# Mutating a minibinder against a gamma-glutamylcyclotransferase family protein

The target, a gamma-glutamylcyclotransferase family protein from Anoxynatronum: MDQSSMEVLVFVYGTLMQGRSNHHYLSNSQRLGEGIVQDYQLYHLGEYPGMVPSVGCQVKGEVYRINETTLAQLDELEDEGGEYRRVKMPVTMAAVTLEEVYSYVYQLPVDEEWAVPLRQQPWSS

The starting design, a helical minibinder of 63 residues: QMSEEDRRMYRRLEALRRLAGTTRQRRIADRLERLARSGDPEIKERVWEAVDRLAERWEERQR

The predicted pose of the binder on its target:
Amino acid sequence: MDQSSMEVLVFVYGTLMQGRSNHHYLSNSQRLGEGIVQDYQLYHLGEYPGMVPSVGCQVKGEVYRINETTLAQLDELEDEGGEYRRVKMPVTMAAVTLEEVYSYVYQLPVDEEWAVPLRQQPWSS
Amino acid sequence: QMSEEDRRMYRRLEALRRLAGTTRQRRIADRLERLARSGDPEIKERVWEAVDRLAERWEERQR
Repeated sequence: MDQSSMEVLVFVYGTLMQGRSNHHYLSNSQRLGEGIVQDYQLYHLGEYPGMVPSVGCQVKGEVYRINETTLAQLDELEDEGGEYRRVKMPVTMAAVTLEEVYSYVYQLPVDEEWAVPLRQQPWSS
Repeated sequence: QMSEEDRRMYRRLEALRRLAGTTRQRRIADRLERLARSGDPEIKERVWEAVDRLAERWEERQR
């Protein structure tokens, strides 16, 4: 069984986006385009952002098709299980809603003063 | 005036900071301390829960 041929979708909204500091983790992955997640609020955490469940809010980002090796590298980068938790969620792209897209949800406390409103998204450092 | 509970919790935050092996982990600890010092009781409770979880995880990853 070829584990490296398994592919999943990931929504990224911070340093992994095209042109950002960690984008090289996705250099061998297919970018599908821009997307929006519903019911999450984006927060500025200093040099990187996080998103937290928040009814009525939205986060802009990008969707990629990645293999299992890349997913493991992203889990390591994001400290999955600690700072972030990997969660499946719907992501809306221009013509379609993709129902099972992975993304990284921030698990630590935030200050509401750090919120990034939609008009200032996608996130920029 | 800091309570006995607050002093215990800040000692746990200091212990977490000593477990930080990377700049990112140290910045996380600094951010949690700043949130705790804001004085909002609900935020403080969430900070202490986060400190306990991270301490356990950072200890495990240092093996």

The site on the target had an acidic side, with E47, D79, E80 and E83 around the glycines G81 and G82. Nearby lay the aromatic residues Y48, Y106 and W114 and a largely nonpolar loop containing L108, P109 and V110. The binder faced this site with helices 2 and 3.

All structures and binding effects described here came from computation, and none from measurement. Each mutant was made from the best design so far and compared with it. Mutations always refer to the binder.

## I28K/L32I

Relative to the starting design, I28K/L32I was predicted to bind far worse. In helix 2, I28 had rested against the target's E83, and L32 against its P109. The mutant could not be placed reliably on the target, so its contacts were unknown. A lysine near a glutamate looks attractive on paper, but burying its charge or altering the branching at position 32 may have spoiled the fit.

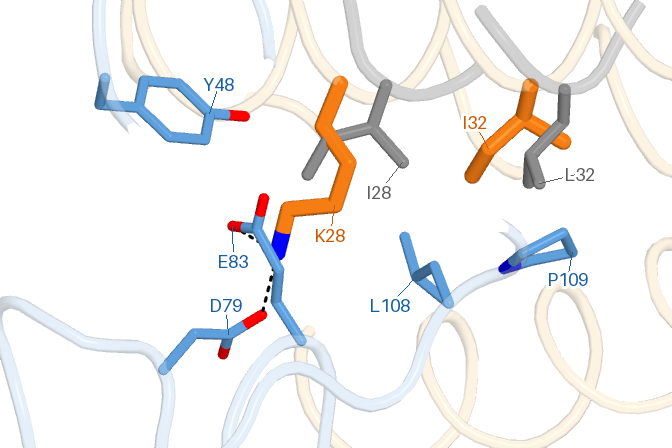
I28K/L32I near the target's Y48, E83, L108 and P109, with old side chains in gray, new ones in orange and target residues in blue. These views use one predicted model apiece and draw its polar contacts as dashes; a bond that most other predictions lack is treated as absent in the text.

## L32K/L35I/R53Y

L32K/L35I/R53Y sharply lowered the predicted affinity. L32 and L35 had shared the target's P109, and L35 had also reached V110, D111 and W114. R53, in helix 3, had only grazed the target. No dependable binding arrangement emerged. Putting a charge against a nonpolar proline ring was a plausible cause, though the three mutations could not be separated.

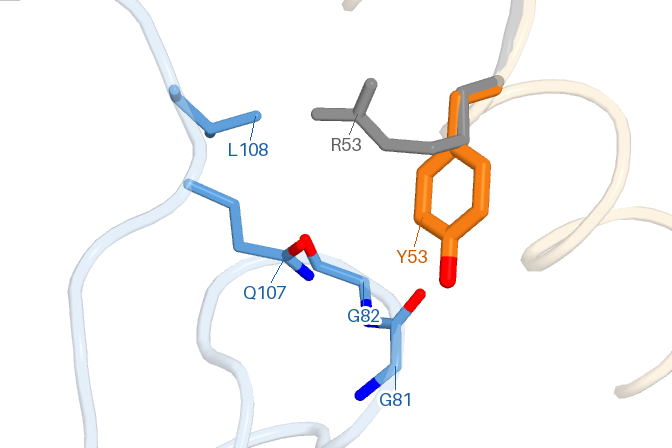
R53Y, superimposed on the earlier design's pose, beside the target's G81, G82, Q107 and L108.

## R34D/A50R

For R34D/A50R, computed binding was lower. Position 34 made no lasting contact as either arginine or aspartate. The small A50 had sat against the target's P109, whereas R50 lay along L108 and hydrogen-bonded to the backbone of Q107. A new hydrogen bond thus did not guarantee a gain. The arginine may have been too bulky, or D34 may have been unwelcome near an acidic target.

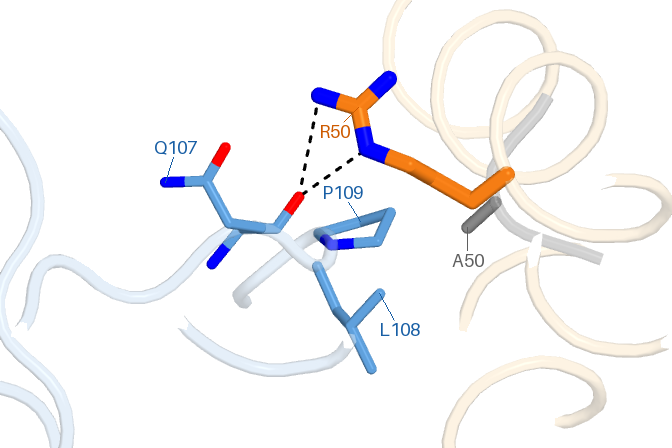
A50R beside the target's Q107, L108 and P109.

## K44Q/R61Q

The K44Q/R61Q mutant was expected to bind the target more tightly than the starting design. Position 44 stayed out of the interface. R61, near the end of helix 3, had formed salt bridges with the target's E76 and D79, while Q61 only brushed D79. The contacts did not explain the gain, although they suggested that these peripheral salt bridges were dispensable. This mutant became the best design so far.

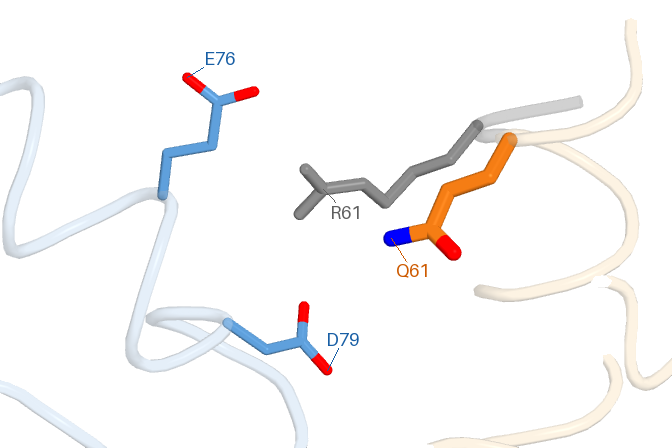
R61Q beside the target's E76 and D79.

## I28H/R31H

The prediction made I28H/R31H a heavy loser for binding. R31 had been a hub, forming a salt bridge with the target's E83, hydrogen-bonding to Y48, Y106 and the L45 backbone, and lying against L45 and W114. H31 kept only the Y106 bond and the packing against L45. The binder shifted, and H28 left E83 for the target's loop from L45 to Y48, where it made backbone hydrogen bonds. Histidine, shorter and usually uncharged, probably could not sustain the arginine's network.

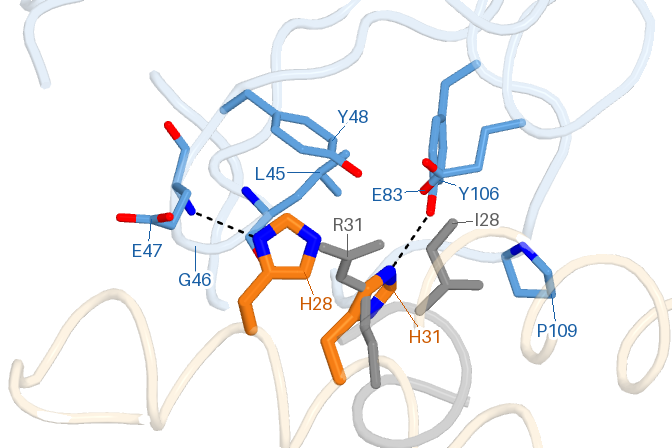
I28H/R31H among the target's L45, E47, Y48, E83 and Y106.

## R24Q/L32K/Q61M

Relative to the best design so far, R24Q/L32K/Q61M was predicted to bind far worse. R24 had paired with the target's E83 and hydrogen-bonded to the L77 backbone, L32 had covered P109, and Q61 had hardly reached D79. The model of the complex was too uncertain to read. Losing the charge at position 24 and again placing lysine at position 32 were both reasonable suspects.

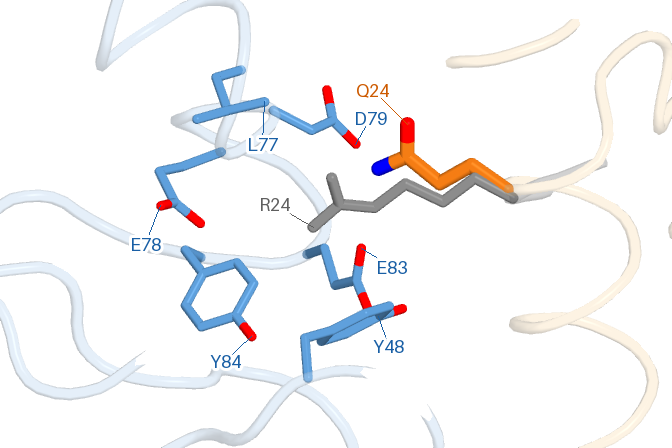
R24Q, superimposed on the earlier design's pose, near the target's Y48, L77 and E83.

## R27Y/L54I/R57E

R27Y/L54I/R57E greatly reduced the modelled affinity. Y27 leaned on the target's E47, which R27 had only skimmed in this design. I54 kept the leucine's contact with L108, and the binder's I28 now touched L108 too. The conspicuous loss was at position 57. The arginine had formed a salt bridge with the target's D79, hydrogen-bonded to the E80 backbone and lain across G81 and G82. E57 held none of these, probably because the acidic loop repelled it.

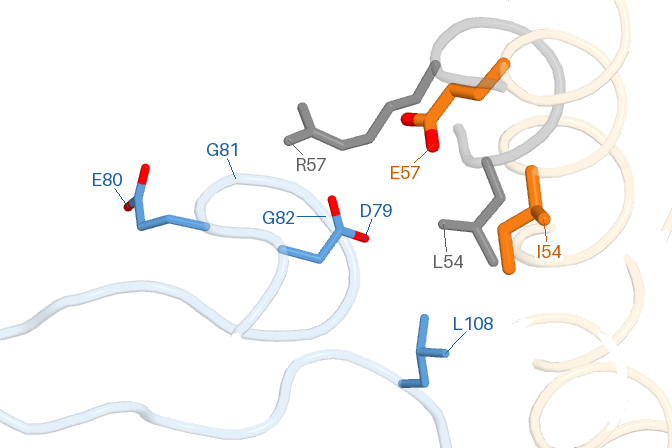
R57E and L54I beside the target's loop from D79 to G82 and its L108.

## R34Y/S38T

For R34Y/S38T, predicted binding was higher. Neither original residue, both in helix 2, had held a contact with the target, and T38 made none either. Y34, however, settled against the target's W114. An aromatic ring offers a broad surface to a tryptophan, so this was the likely source of the gain, although the tyrosine was not tested alone. Both mutations were carried forward into the new best design so far.

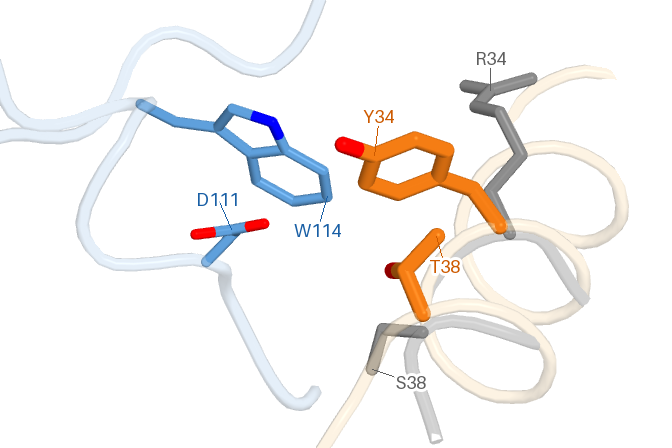
R34Y/S38T near the target's D111 and W114.

## R24A/V47A

The R24A/V47A mutant was expected to bind much more weakly. A24 lost the arginine's salt bridge with the target's E83, its hydrogen bond to the L77 backbone and its packing against Y48. In helix 3, A47 scarcely reached the target's P109, which the valine had touched. Shortening both side chains apparently weakened the polar and nonpolar parts of the interface together.

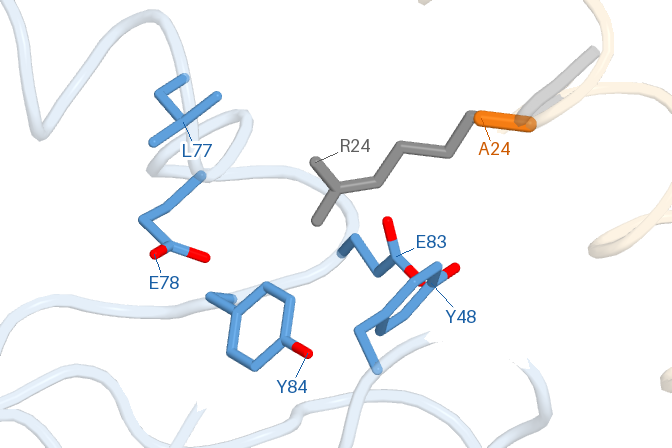
R24A near the target's Y48, L77 and E83.

## I28Y/L32T/L54M

By the computed comparison, I28Y/L32T/L54M lost a great deal of binding. The original residues had rested against the target's E83, P109 and L108, respectively. With all three replaced, the binder found no convincing position. Tyrosine added bulk and threonine was smaller and more polar than leucine, so the nonpolar face may no longer have matched the target's shape.

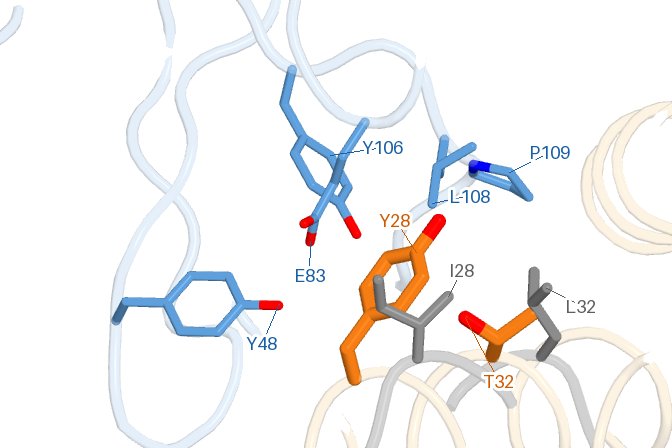
I28Y and L32T, superimposed on the earlier design's pose, near the target's Y48, E83, L108 and P109.

## R27N/Y34I/R46L

Compared with the best design so far, R27N/Y34I/R46L was predicted to bind far worse. In that design, R27 had formed a salt bridge with the target's E47, Y34 had met W114, and R46 had lain against P109. The mutant's placement was unreliable. Asparagine cannot form a salt bridge and isoleucine lacks a flat ring, but neither loss could be singled out as the cause.

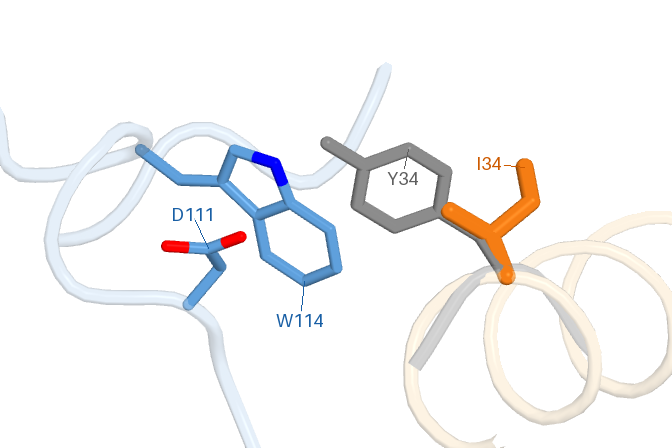
Y34I, superimposed on the earlier design's pose, near the target's D111 and W114.

## I28F/R57I

I28F/R57I cut the predicted affinity steeply. I28 had sat against the target's E83, and R57 had gripped the loop from D79 to G82. No trustworthy complex was obtained. Isoleucine at position 57 could supply neither charge nor side-chain hydrogen bonds, and phenylalanine may have crowded position 28.

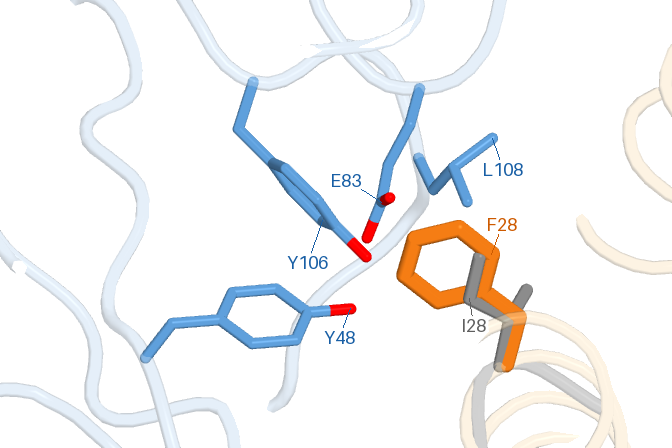
I28F, superimposed on the earlier design's pose, among the target's Y48, E83, Y106 and L108.

## V47Y/R57Q

For V47Y/R57Q, modelled binding was much lower. Despite its size, Y47 made only glancing contact with the target's P109, and the binder's R46 lost its own contact there. Q57 merely skimmed the target's loop from D79 to G82, without the salt bridge or backbone hydrogen bond. Polarity alone seemed a poor substitute for arginine's reach and charge, though the disturbance around P109 may also have mattered.

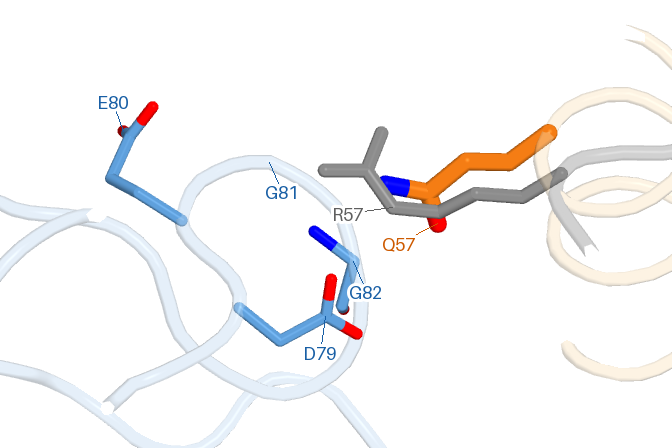
R57Q beside the target's D79, E80, G81 and G82.

## R24K/Y34M/L54K

The R24K/Y34M/L54K mutant was expected to bind far more weakly. R24 had engaged the target's Y48, L77 and E83, Y34 had met W114, and L54 had touched L108. The new contacts could not be established. Lysine preserved the charge at position 24 but lacked arginine's flat hydrogen-bonding group. Losing the ring at position 34, or placing a charge beside the target's L108, could equally have been responsible.

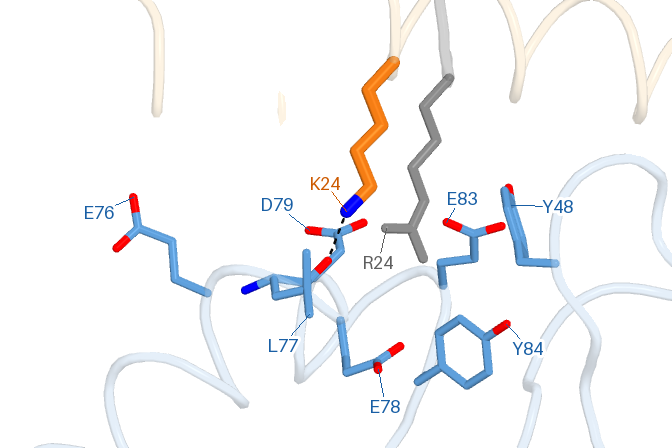
R24K near the target's Y48, L77, D79 and E83.

## R18E/I43M/E56P

The prediction made R18E/I43M/E56P a winner for binding. Position 18, in helix 1, and position 56, in helix 3, had no stable target contact before or after. M43 just reached the target's P109 and V110. Elsewhere, the binder's R53 settled against the target's G82, while R24 lost its bond to the L77 backbone. Proline usually disrupts a helix and may have adjusted helix 3, but the contacts gave no clear explanation. This mutant became the best design so far.

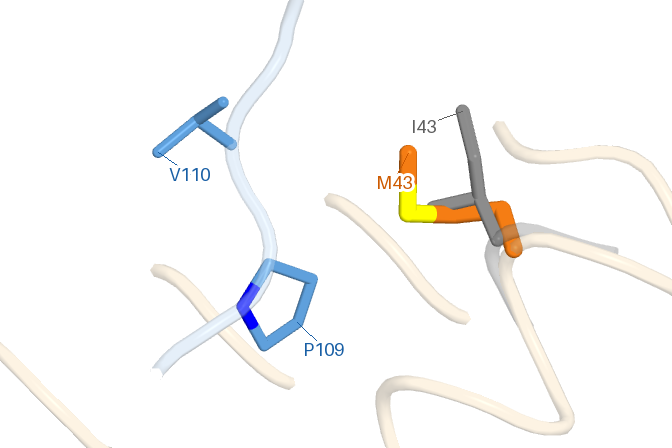
I43M near the target's P109 and V110.

## R12L/Q62N

Relative to the best design so far, R12L/Q62N was predicted to bind about the same. Both positions, one in helix 1 and the other at the end of helix 3, stayed clear of the target. The binder's M43 gained packing against the target's P109, and its Q61 a hydrogen bond to D79, without evident benefit. The mutations were not kept.

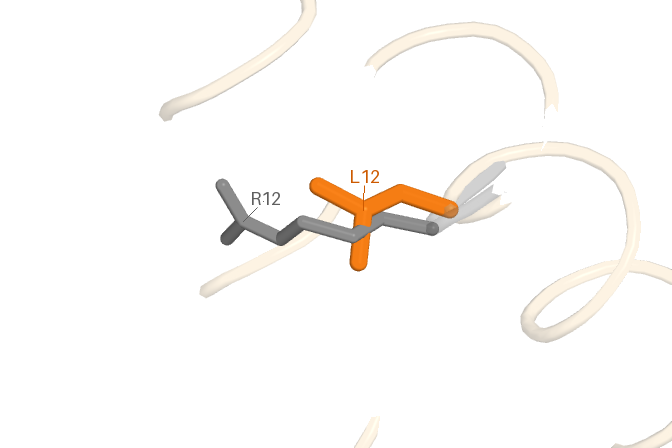
R12L, with no target residue close enough to be drawn.

## R8L/E45A

R8L/E45A left the computed affinity essentially unchanged. Position 8 in helix 1 and position 45 in helix 3 made no persistent contact with the target in either form. Removing charges away from the interface apparently mattered little, and the best design so far stood.

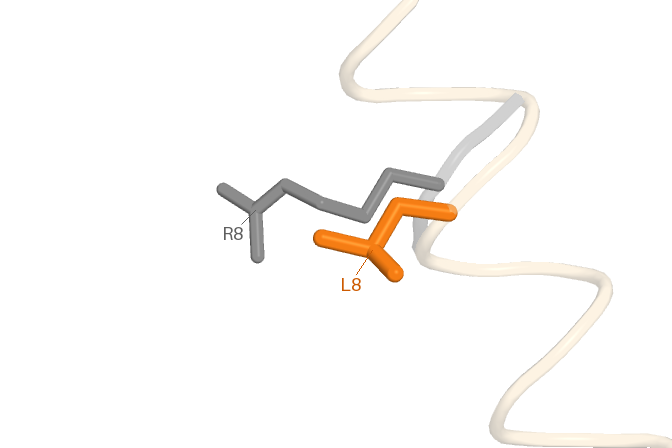
R8L, with no target residue near enough to appear.

## R27K/M43L/R57Y

For R27K/M43L/R57Y, predicted binding was lower. K27 kept the salt bridge with the target's E47, and L43 grazed P109 and V110 as methionine had. Y57 still covered the target's G81 and G82 but lost the D79 salt bridge and the E80 backbone bond. The binder's R53 traded its G82 contact for a hydrogen bond to the Q107 backbone. The drop was milder than in the other mutants at position 57, perhaps because the ring preserved the glycine packing.

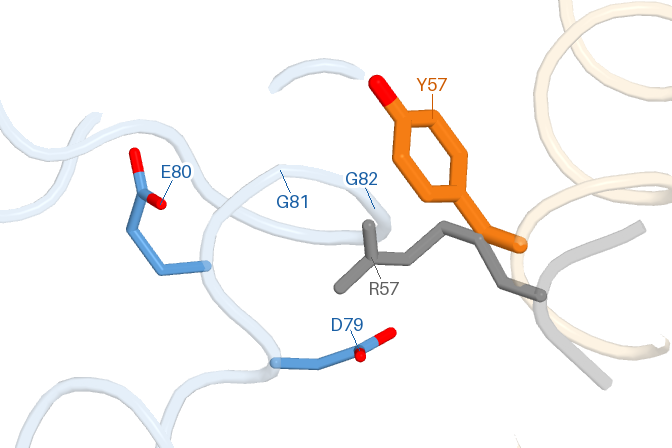
R57Y beside the target's D79, E80, G81 and G82.

## The resulting design

The best design overall: QMSEEDRRMYRRLEALRELAGTTRQRRIADRLEYLARTGDPEMQERVWEAVDRLAPRWEEQQR

It carried K44Q/R61Q, R34Y/S38T and R18E/I43M/E56P. It was predicted to bind far better than the starting design, and its interface was modelled with confidence.

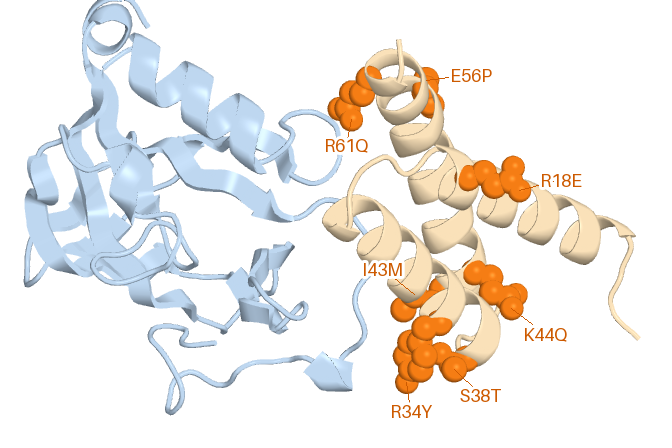
The final complex, with the target in pale blue, the binder in pale orange and side chains that differ from the start as orange spheres.

## What this target wants from a binder

The predictions favored arginines facing the target's acidic side. The binder's R24 and R31 paired with E83, with R31 also bonding to Y48, Y106 and the L45 backbone, while R57 held the loop from D79 to G82. Position 27 reached the target's E47 with either arginine or lysine. Salt bridges from position 61 appeared unnecessary.

They also favored closely fitting nonpolar side chains: the binder's I28 against E83, L32 and L35 around P109, and L54 against L108 and G82. A tyrosine at position 34 added a contact with the target's W114, and the binder's R46 and R53 lay against P109 and G82, respectively.

The changes to avoid, on these predictions, were replacing R24, R31 or R57, putting lysine at positions 28, 32 or 54, placing rings at position 28, and crowding positions 47 or 50. Binder positions 8, 12, 45 and 62 appeared tolerant. Because mutations always came in groups, each of these preferences remained an inference.